A proline in a loop of the target, an ASCH domain-containing protein from Phyllobacteriaceae, is the landmark of this site. It follows a strand ending in glycine, leucine and glutamate, and the site extends from there to a helix near the target's N-terminus. The binder is a 123-residue nanobody.

Target sequence: MLFRDQTLAAIASGEVTLAFRRRKRPTVKAGRRVRTASGVVLIGDIAIVDISALSESDASSAGFPTLEALREMLGPDDGTPVYRIELTGLEPDERVALRGEASLSDADWHALTLRFARWDKTAPGYFPSILRAIGAHPEVRAADLAAKAGVETPKFKQDVRKLKELGLTESLEIGYRLSPRGEAVLEKLREHRL

Starting nanobody: QVQLVESGGGLVQAGGSLRLSCAASESLSNIFIMGWFRQAPGPEREFVATIFINGGSTYYRNSVKGRFTISRDNAKNTVYLQMNNMKPEDTAVYYCAAQSLKRYNPRRIYAYWGQGTQVTVSS

In silico complex, binder last:
């Protein structure tokens, strides 16, 4: 079940509380979480409904200007059920929340430096240098950053994915940027002359 | 617990501009979503604009698209609402709202609210 970002904003504002889908079977279950690009939508009750019993209030709660517009989106009756799906909330994606954690405990910092040391075994300072390059050159193509680093583009992308797994970088339409956590790590590396 | 403080409200003539600020008591990196709502004389508080802090995606009520812009300054932990080409129907108390990245009761999508700032557009 897919939601557009403008629907997520309408859920967040309280303007949208329902979704209607014509499906042979429900693609979600009551009480489940649906992950999207901007957050996690929470599913409430799900019921089969008769389209003829829908109201203008149902249409507006689903983000449609009129009942006719909702019925048009649902299409002609081909015998498949129409589901009325409650949308009860919107939560942050836990994986994205890590990128926003700029406060580093001593334990987090220690674990990170050990991980860099392990990864950098044959090339001391390599992963810190990738982090610095992304911080200095946001939105620069991976191929250009790889060329400056003297590595093949596929290897450079693989190495940046390792930093992304730690919540330190974000992939953009073109190139990368540091997350808030990545900027904090870079500043702490600078303080420790690494 | 996030505290939000709005400022920048006031009186403006139709066609004029005004910029609202919402200062958060903590880093924006700890915030999932921030938004502006408004309440005119009448029963309902209505959505105006929102920003998903991670990624920076923004969304607007249709009646303000092209006239209003939501933005942020991470260094100041502040979200702004730039309101241009203002109309009398924009007259309302404007509220800043936010949700933290921490897990909450999902029935409270915006858990934190400011006290509001009055905006009045004279014709």
């Amino acid at each position: 079940m897919l939601f557009r970002d403008q629907t997520l904003a309408a859920i967040a504002s309280g303007e949208v509380t329902l979704a209607f889908r014509r499906r042979k079977r429900p693609t979600v279950k009551a009480g489940r979480r649906v992950r999207t690009a901007s957050g996690v939508v929470l599913i409430g009750d799900i019921a089969i409904v008769d389209i003829s019993a829908l109201s203008e209030s149902d249409a507006s709660s689903a983000g449609f200007p009129t009942l006719e517009a909702l019925r048009e989106m649902l299409g002609p009756d081909d015998g498949t059920p129409v589901y009325r799906i409650e949308l009860t909330g919107l939560e942050p994606d836990e994986r994205v929340a890590l990128r926003g954690e700029a406060s580093l405990s001593d334990a987090d910092w220690h674990a990170l430096t050990l991980r860099f040391a392990r990864w950098d075994k044959t090339a001391p300072g390599y992963f810190p240098s990738i982090l610095r390059a992304i911080g200095a050159h946001p939105e620069v193509r991976a191929a250009d950053l790889a060329a400056k680093a003297g590595v093949e583009t596929p290897k450079f992308k693989q190495d940046v994915r390792k930093l992304k797994e730690l919540g330190l970088t974000e992939s953009l339409e073109i190139g990368y940027r540091l997350s808030p956590r990545g900027e904090a790590v870079l500043e702490k590396l600078r303080e420790h002359r690494l | 617990q996030v505290q939000l403080v709005e400022s920048g409200g006031g009186l403006v003539q139709a066609g004029g501009s005004l910029r609202l600020s919402c200062a958060a008591s903590e880093s924006l990196s700890n915030i999932f979503i921030m938004g502006w709502f408004r309440q005119a004389p009448g029963p309902e508080r209505e959505f105006v604009a929102t920003i998903f802090i991670n990624g920076g995606s923004t969304y607007y009520r249709n009646s303000v698209k092209g006239r209003f812009t939501i933005s942020r300054d991470n260094a100041k932990n502040t979200v702004y609402l730039q309101m241009n080409n203002m109309k009398p129907e924009d007259t309302a108390v404007y509220y800043c709202a936010a949700q933290s990245l921490k897990r909450y009761n999902p029935r409270r999508i915006y858990a934190y609210w400011g006290q509001g700032t009055q905006v009045t557009v004279s014709s």

Numbering runs sequentially along each chain and follows no antibody scheme. Every structure and binding outcome here is a computer prediction, not a measurement.

At the start, the binder's F32 and L101 both meet that proline, target P92, while CDR2 and part of CDR3 lie along the helix. Each candidate is made from the best design so far, which I call the template.

## Candidate 1: S29Y/T50F/P106F

The S29Y/T50F/P106F variant is predicted to show weaker binding than the starting template. Originally, S29 in CDR1 touches target P180, T50 in CDR2 touches target A9, and P106 in CDR3 touches target L42. With three aromatics in their place, the nanobody has no reliable placement. Crowding is plausible, but no single swap can be blamed.

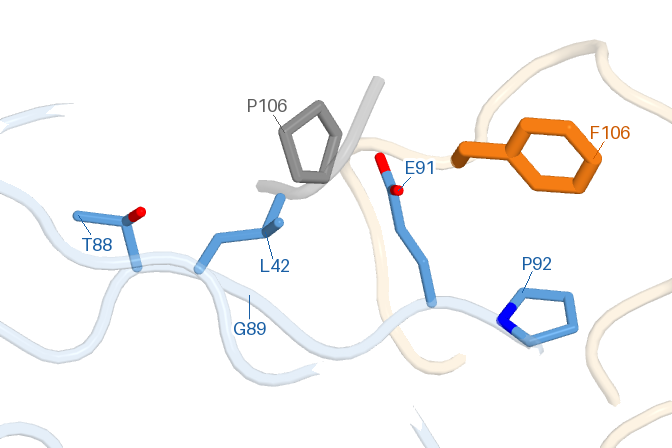
P106F laid onto the earlier design's pose, with the old side chain gray, the new one orange, and target L42, T88, G89, E91 and P92 blue. Here and below, any dashes link polar atoms that lie close in one sampled model; the description keeps to bonds found in a majority of the models.

## Candidate 2: T50M

With T50M, the predicted association improves. Binder position 50 rests against A9 of the target helix both before and after. A flexible, nonpolar methionine may cover the alanine's methyl group better than a short, branched threonine can. M50 enters the template.

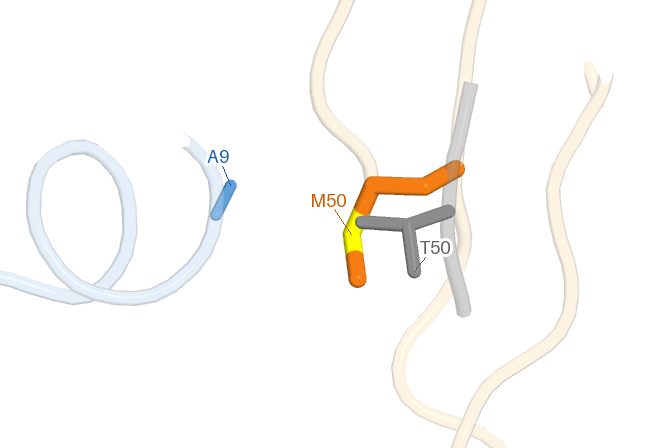
T50M beside target A9.

## Candidate 3: F32W/R107Q/I109E

Against the template, F32W/R107Q/I109E is predicted to lose heavily on binding. F32 in CDR1 normally lies across target G39, L90, E91 and P92. In CDR3, R107 grazes target T88 and I109 nestles against target I11, A12 and L90. The variant cannot be placed with confidence. A larger ring may not fit, and a carboxylate should suit that nonpolar patch poorly, but the effects are inseparable here.

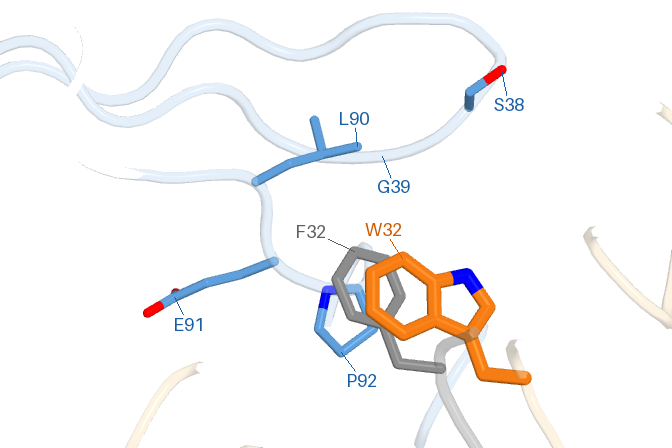
F32W among target S38, G39, L90, E91 and P92.

## Candidate 4: S57A/Y59L/Y110N

The S57A/Y59L/Y110N variant is one to drop, with far weaker computed binding. In the template's CDR2, S57 hydrogen-bonds to target D5 and Y59 covers target D5, Q6 and A9, while Y110 in CDR3 meets target A12. The swaps remove the serine hydroxyl and both rings, and no dependable pose remains. Together they probably loosen the hold on the helix.

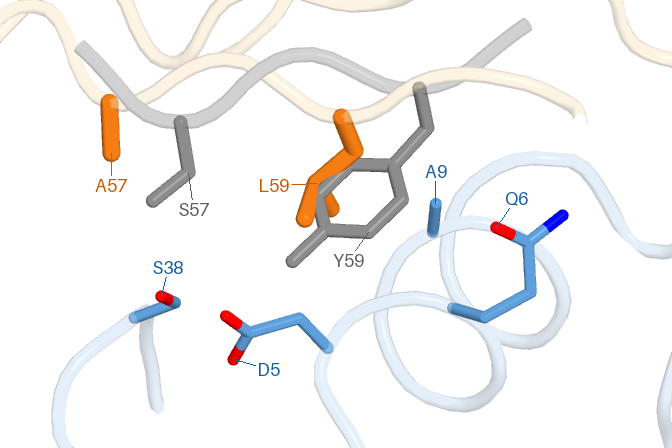
Y59L and S57A with target D5, Q6, A9 and S38.

## Candidate 5: Y59H

After Y59H, modelled binding improves. The histidine meets the same target residues as the tyrosine, D5, Q6 and A9, so the contacts alone do not explain the gain. A smaller polar ring may sit more comfortably beside the aspartate and glutamine. H59 joins M50 in the template.

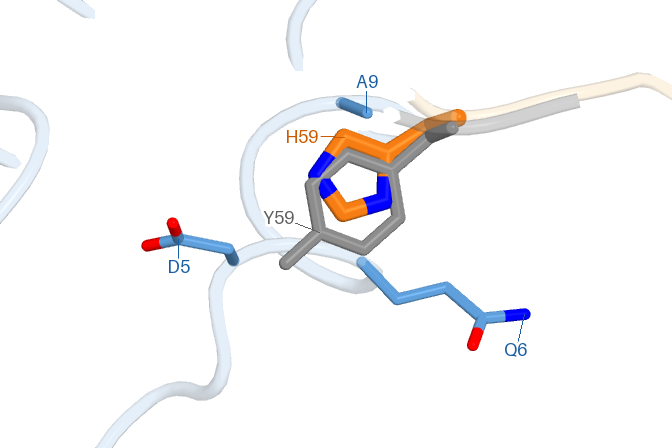
Y59H beside target D5, Q6 and A9.

## Candidate 6: H59K

With H59K, the nanobody is expected to rank below the template as a binder. Lysine leaves target D5 and Q6, runs along A9, A10 and S13, and forms a salt bridge with target E15. Binder F52 gains contact with target L90, and binder Y110 hydrogen-bonds to the target backbone at A12.

In exchange, binder P106 loses target L42 and its backbone hydrogen bond to target L90, and binder I109 loses target G89. The new interactions apparently fail to repay those losses, so H59 stays.

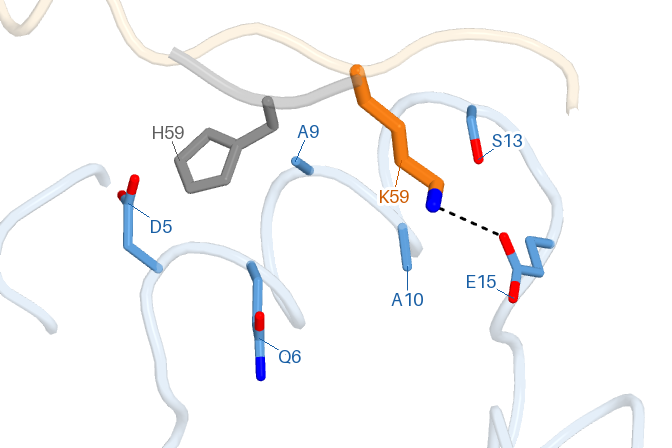
H59K with target D5, Q6, A9, A10, S13 and E15.

## Candidate 7: F32L

The F32L variant is expected to show far weaker binding than the template. The phenyl ring spans target G39, L90, E91 and P92, whereas leucine yields no trustworthy arrangement of the complex. I infer that hydrophobicity is insufficient here: a flat ring can lie against glycine and proline in a way that a branched chain cannot.

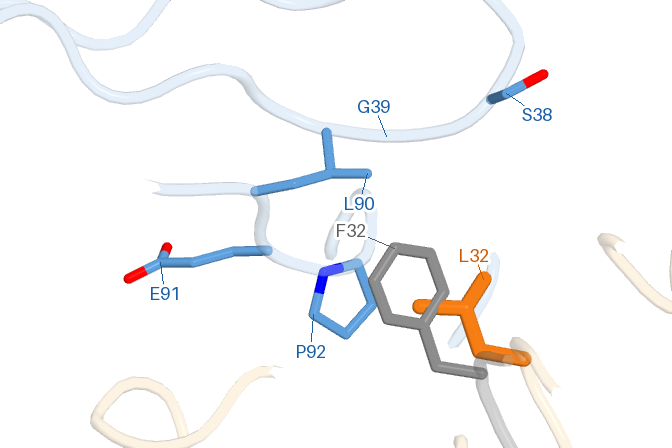
F32L among target S38, G39, L90, E91 and P92.

## Candidate 8: F32Q

With F32Q, the modelled association deteriorates sharply. A flexible amide replaces the ring lying on target G39 and L90 through P92, and the binding position becomes uncertain. Glutamine has reach, but probably lacks the broad nonpolar face that suits this patch.

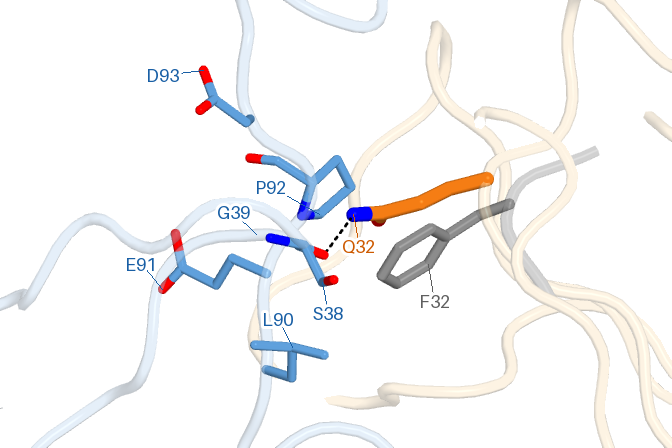
F32Q with target S38, G39, L90, E91, P92 and D93.

## Candidate 9: M50V

Against the template, M50V is predicted to lose on binding by a wide margin. Valine still touches target A9, while binder F52 gains target L90 and binder I109 loses target G89. These small shifts hardly explain so large a drop. Valine is short and beta-branched like the original threonine, which suggests that methionine's reach or flexibility matters.

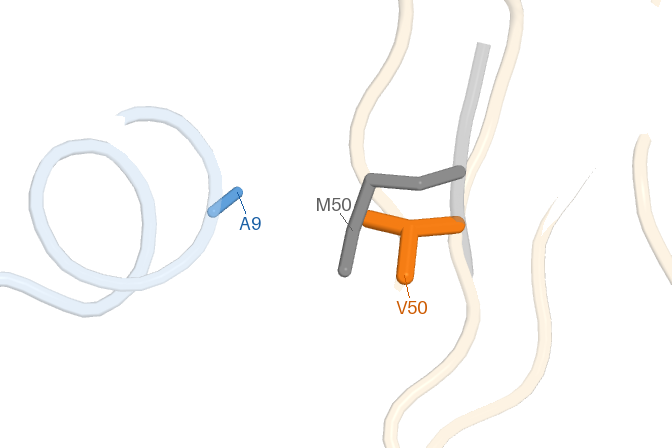
M50V beside target A9.

## Candidate 10: G55T/R103N/N105S

The G55T/R103N/N105S variant is a keeper, with better predicted binding. In CDR2, G55 has no lasting partner, whereas T55 hydrogen-bonds to target S38. CDR3 positions 103 and 105 make no persistent contact before or after, and binder P106 loses target L42 and its backbone bond to target L90. The new hydrogen bond is the visible addition, but altered loop shape or charge could equally be responsible. All three swaps enter the template.

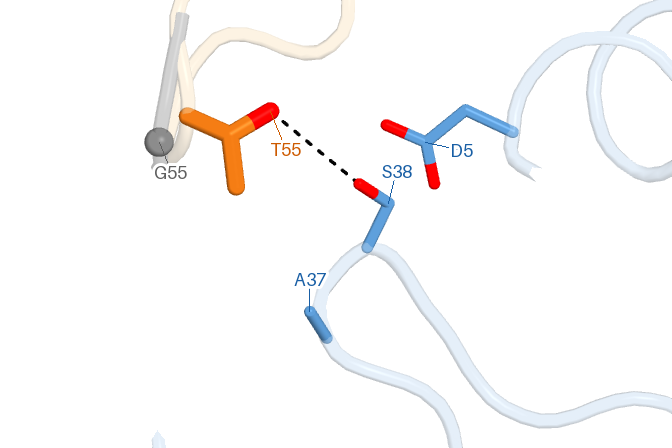
G55T with target D5, A37 and S38.

## Candidate 11: F32Y

After F32Y, computed binding weakens. Tyrosine keeps target L90, E91 and P92 but trades G39 for S38, hydrogen-bonding to its backbone. Binder P106 also recovers target L42 and the backbone bond to target L90. Accommodating the hydroxyl may shift the ring off the glycine, at a cost these additions do not cover.

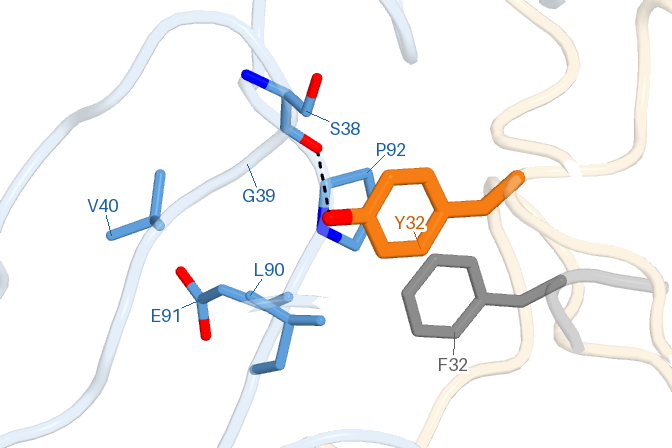
F32Y among target S38, G39, V40, L90, E91 and P92.

## Candidate 12: I33L

With I33L, the nanobody is expected to rank alongside the template as a binder. I33 in CDR1 only brushes target A12, and leucine brushes both A12 and L90, while binder F52 gains contact with target L90. Exchanging similar side chains at so marginal a contact seems to matter little. The template keeps I33.

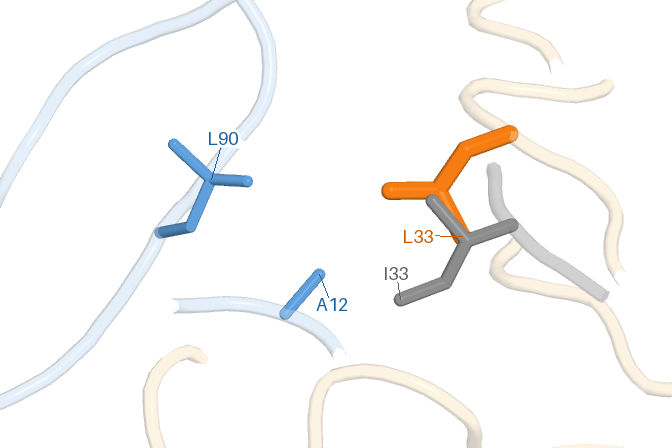
I33L near target A12 and L90.

## Candidate 13: T55S

The T55S variant is predicted to bind on par with the template. Threonine's hydrogen bond to target S38 gives way to glancing contacts with target D5 and S38. That argues against this bond being the main source of the gain in candidate 10. T55 stays.

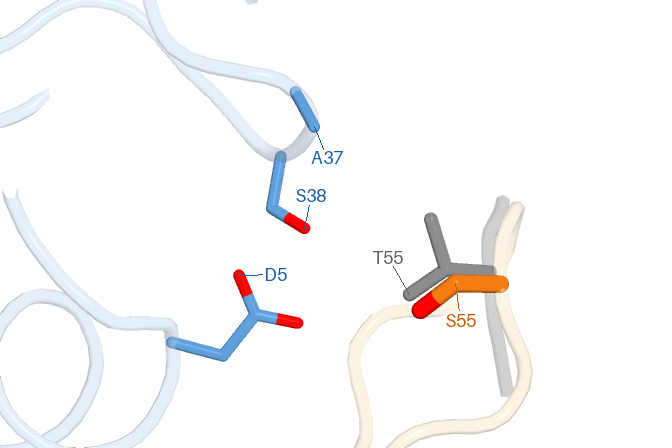
T55S with target D5, A37 and S38.

## Candidate 14: F32E/S57E/Y110I

With F32E/S57E/Y110I, the predicted association deteriorates greatly. One glutamate replaces the ring beside target E91, another replaces the serine bonded to target D5, and isoleucine replaces the tyrosine on target A12. No convincing pose emerges. Charge repulsion and lost aromatic surface could both contribute.

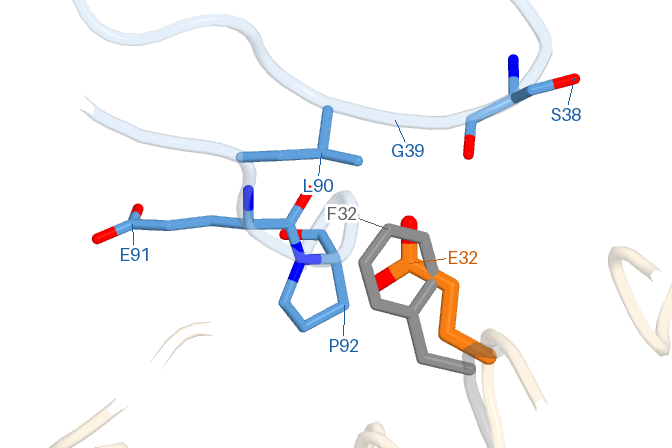
F32E laid onto the earlier design's pose, with target S38, G39, L90, E91 and P92.

## Candidate 15: F32N

Against the template, F32N loses badly on computed binding. Asparagine retains target P92 but gives up G39, L90 and E91. Binder Q99 now touches target P92 and hydrogen-bonds to the target backbone at L90, apparently a poor substitute for the ring's coverage.

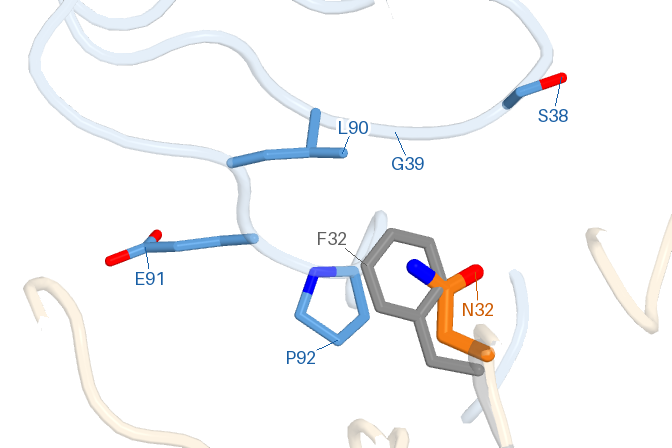
F32N among target S38, G39, L90, E91 and P92.

## Candidate 16: F32Y/I109F/Y110I

The F32Y/I109F/Y110I variant is one to drop, as it is predicted to bind far worse. In the template, F32 covers the patch around target P92, I109 fits against target I11, A12, G89 and L90, and Y110 leans on target A12. The variant's pose is too uncertain to read. F32Y is unfavorable alone, and the CDR3 pair may add a shape mismatch, though their separate roles are unknown.

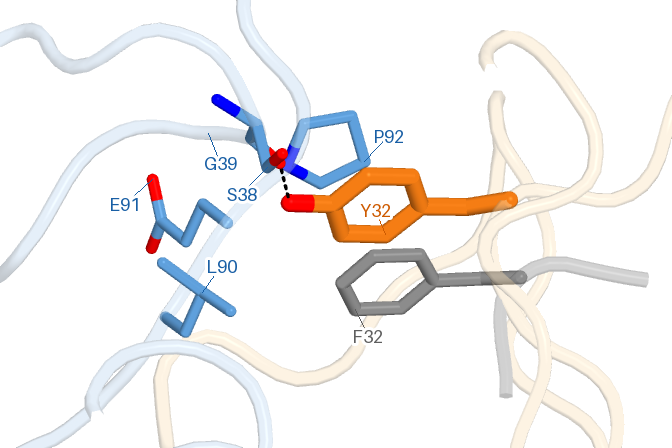
F32Y with target S38, G39, L90, E91 and P92.

## The resulting design

The best design is candidate 10, which carries T50M/G55T/Y59H/R103N/N105S. Its predicted binding is far better than the starting nanobody's, and its interface is modelled with confidence.

Final sequence: QVQLVESGGGLVQAGGSLRLSCAASESLSNIFIMGWFRQAPGPEREFVAMIFINTGSTHYRNSVKGRFTISRDNAKNTVYLQMNNMKPEDTAVYYCAAQSLKNYSPRRIYAYWGQGTQVTVSS

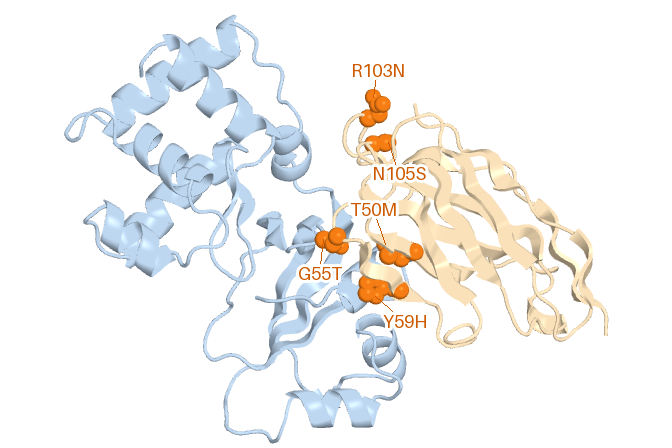
The whole final complex, with the target pale blue, the binder pale orange and the side chains that differ from the start as orange spheres.

The predictions most clearly favor phenylalanine at binder position 32, against target G39, L90, E91 and P92. Tyrosine does worse there, and leucine, glutamine and asparagine do far worse. Along the target helix, they favor a long, flexible methionine at binder position 50 over threonine or valine, and a compact histidine at 59 over tyrosine or lysine. Binder position 55 accepts threonine or serine, and 33 accepts isoleucine or leucine.

The binder's S57, I109 and Y110 look worth keeping as a small hydrogen-bond donor, an aliphatic side chain and an aromatic ring, although they change only in combinations. Other contacts go untested: binder F47, F52 and N54 meet the target's helices, binder L101 and Y104 meet target P92, and Y104 also hydrogen-bonds to target E91.

Overall, the predictions favor well-fitted coverage of the target's small side chains. They argue against trading that fit for an extra salt bridge or hydrogen bond and, more tentatively, against placing acidic side chains near target D5, E91 or the nonpolar patch at A12.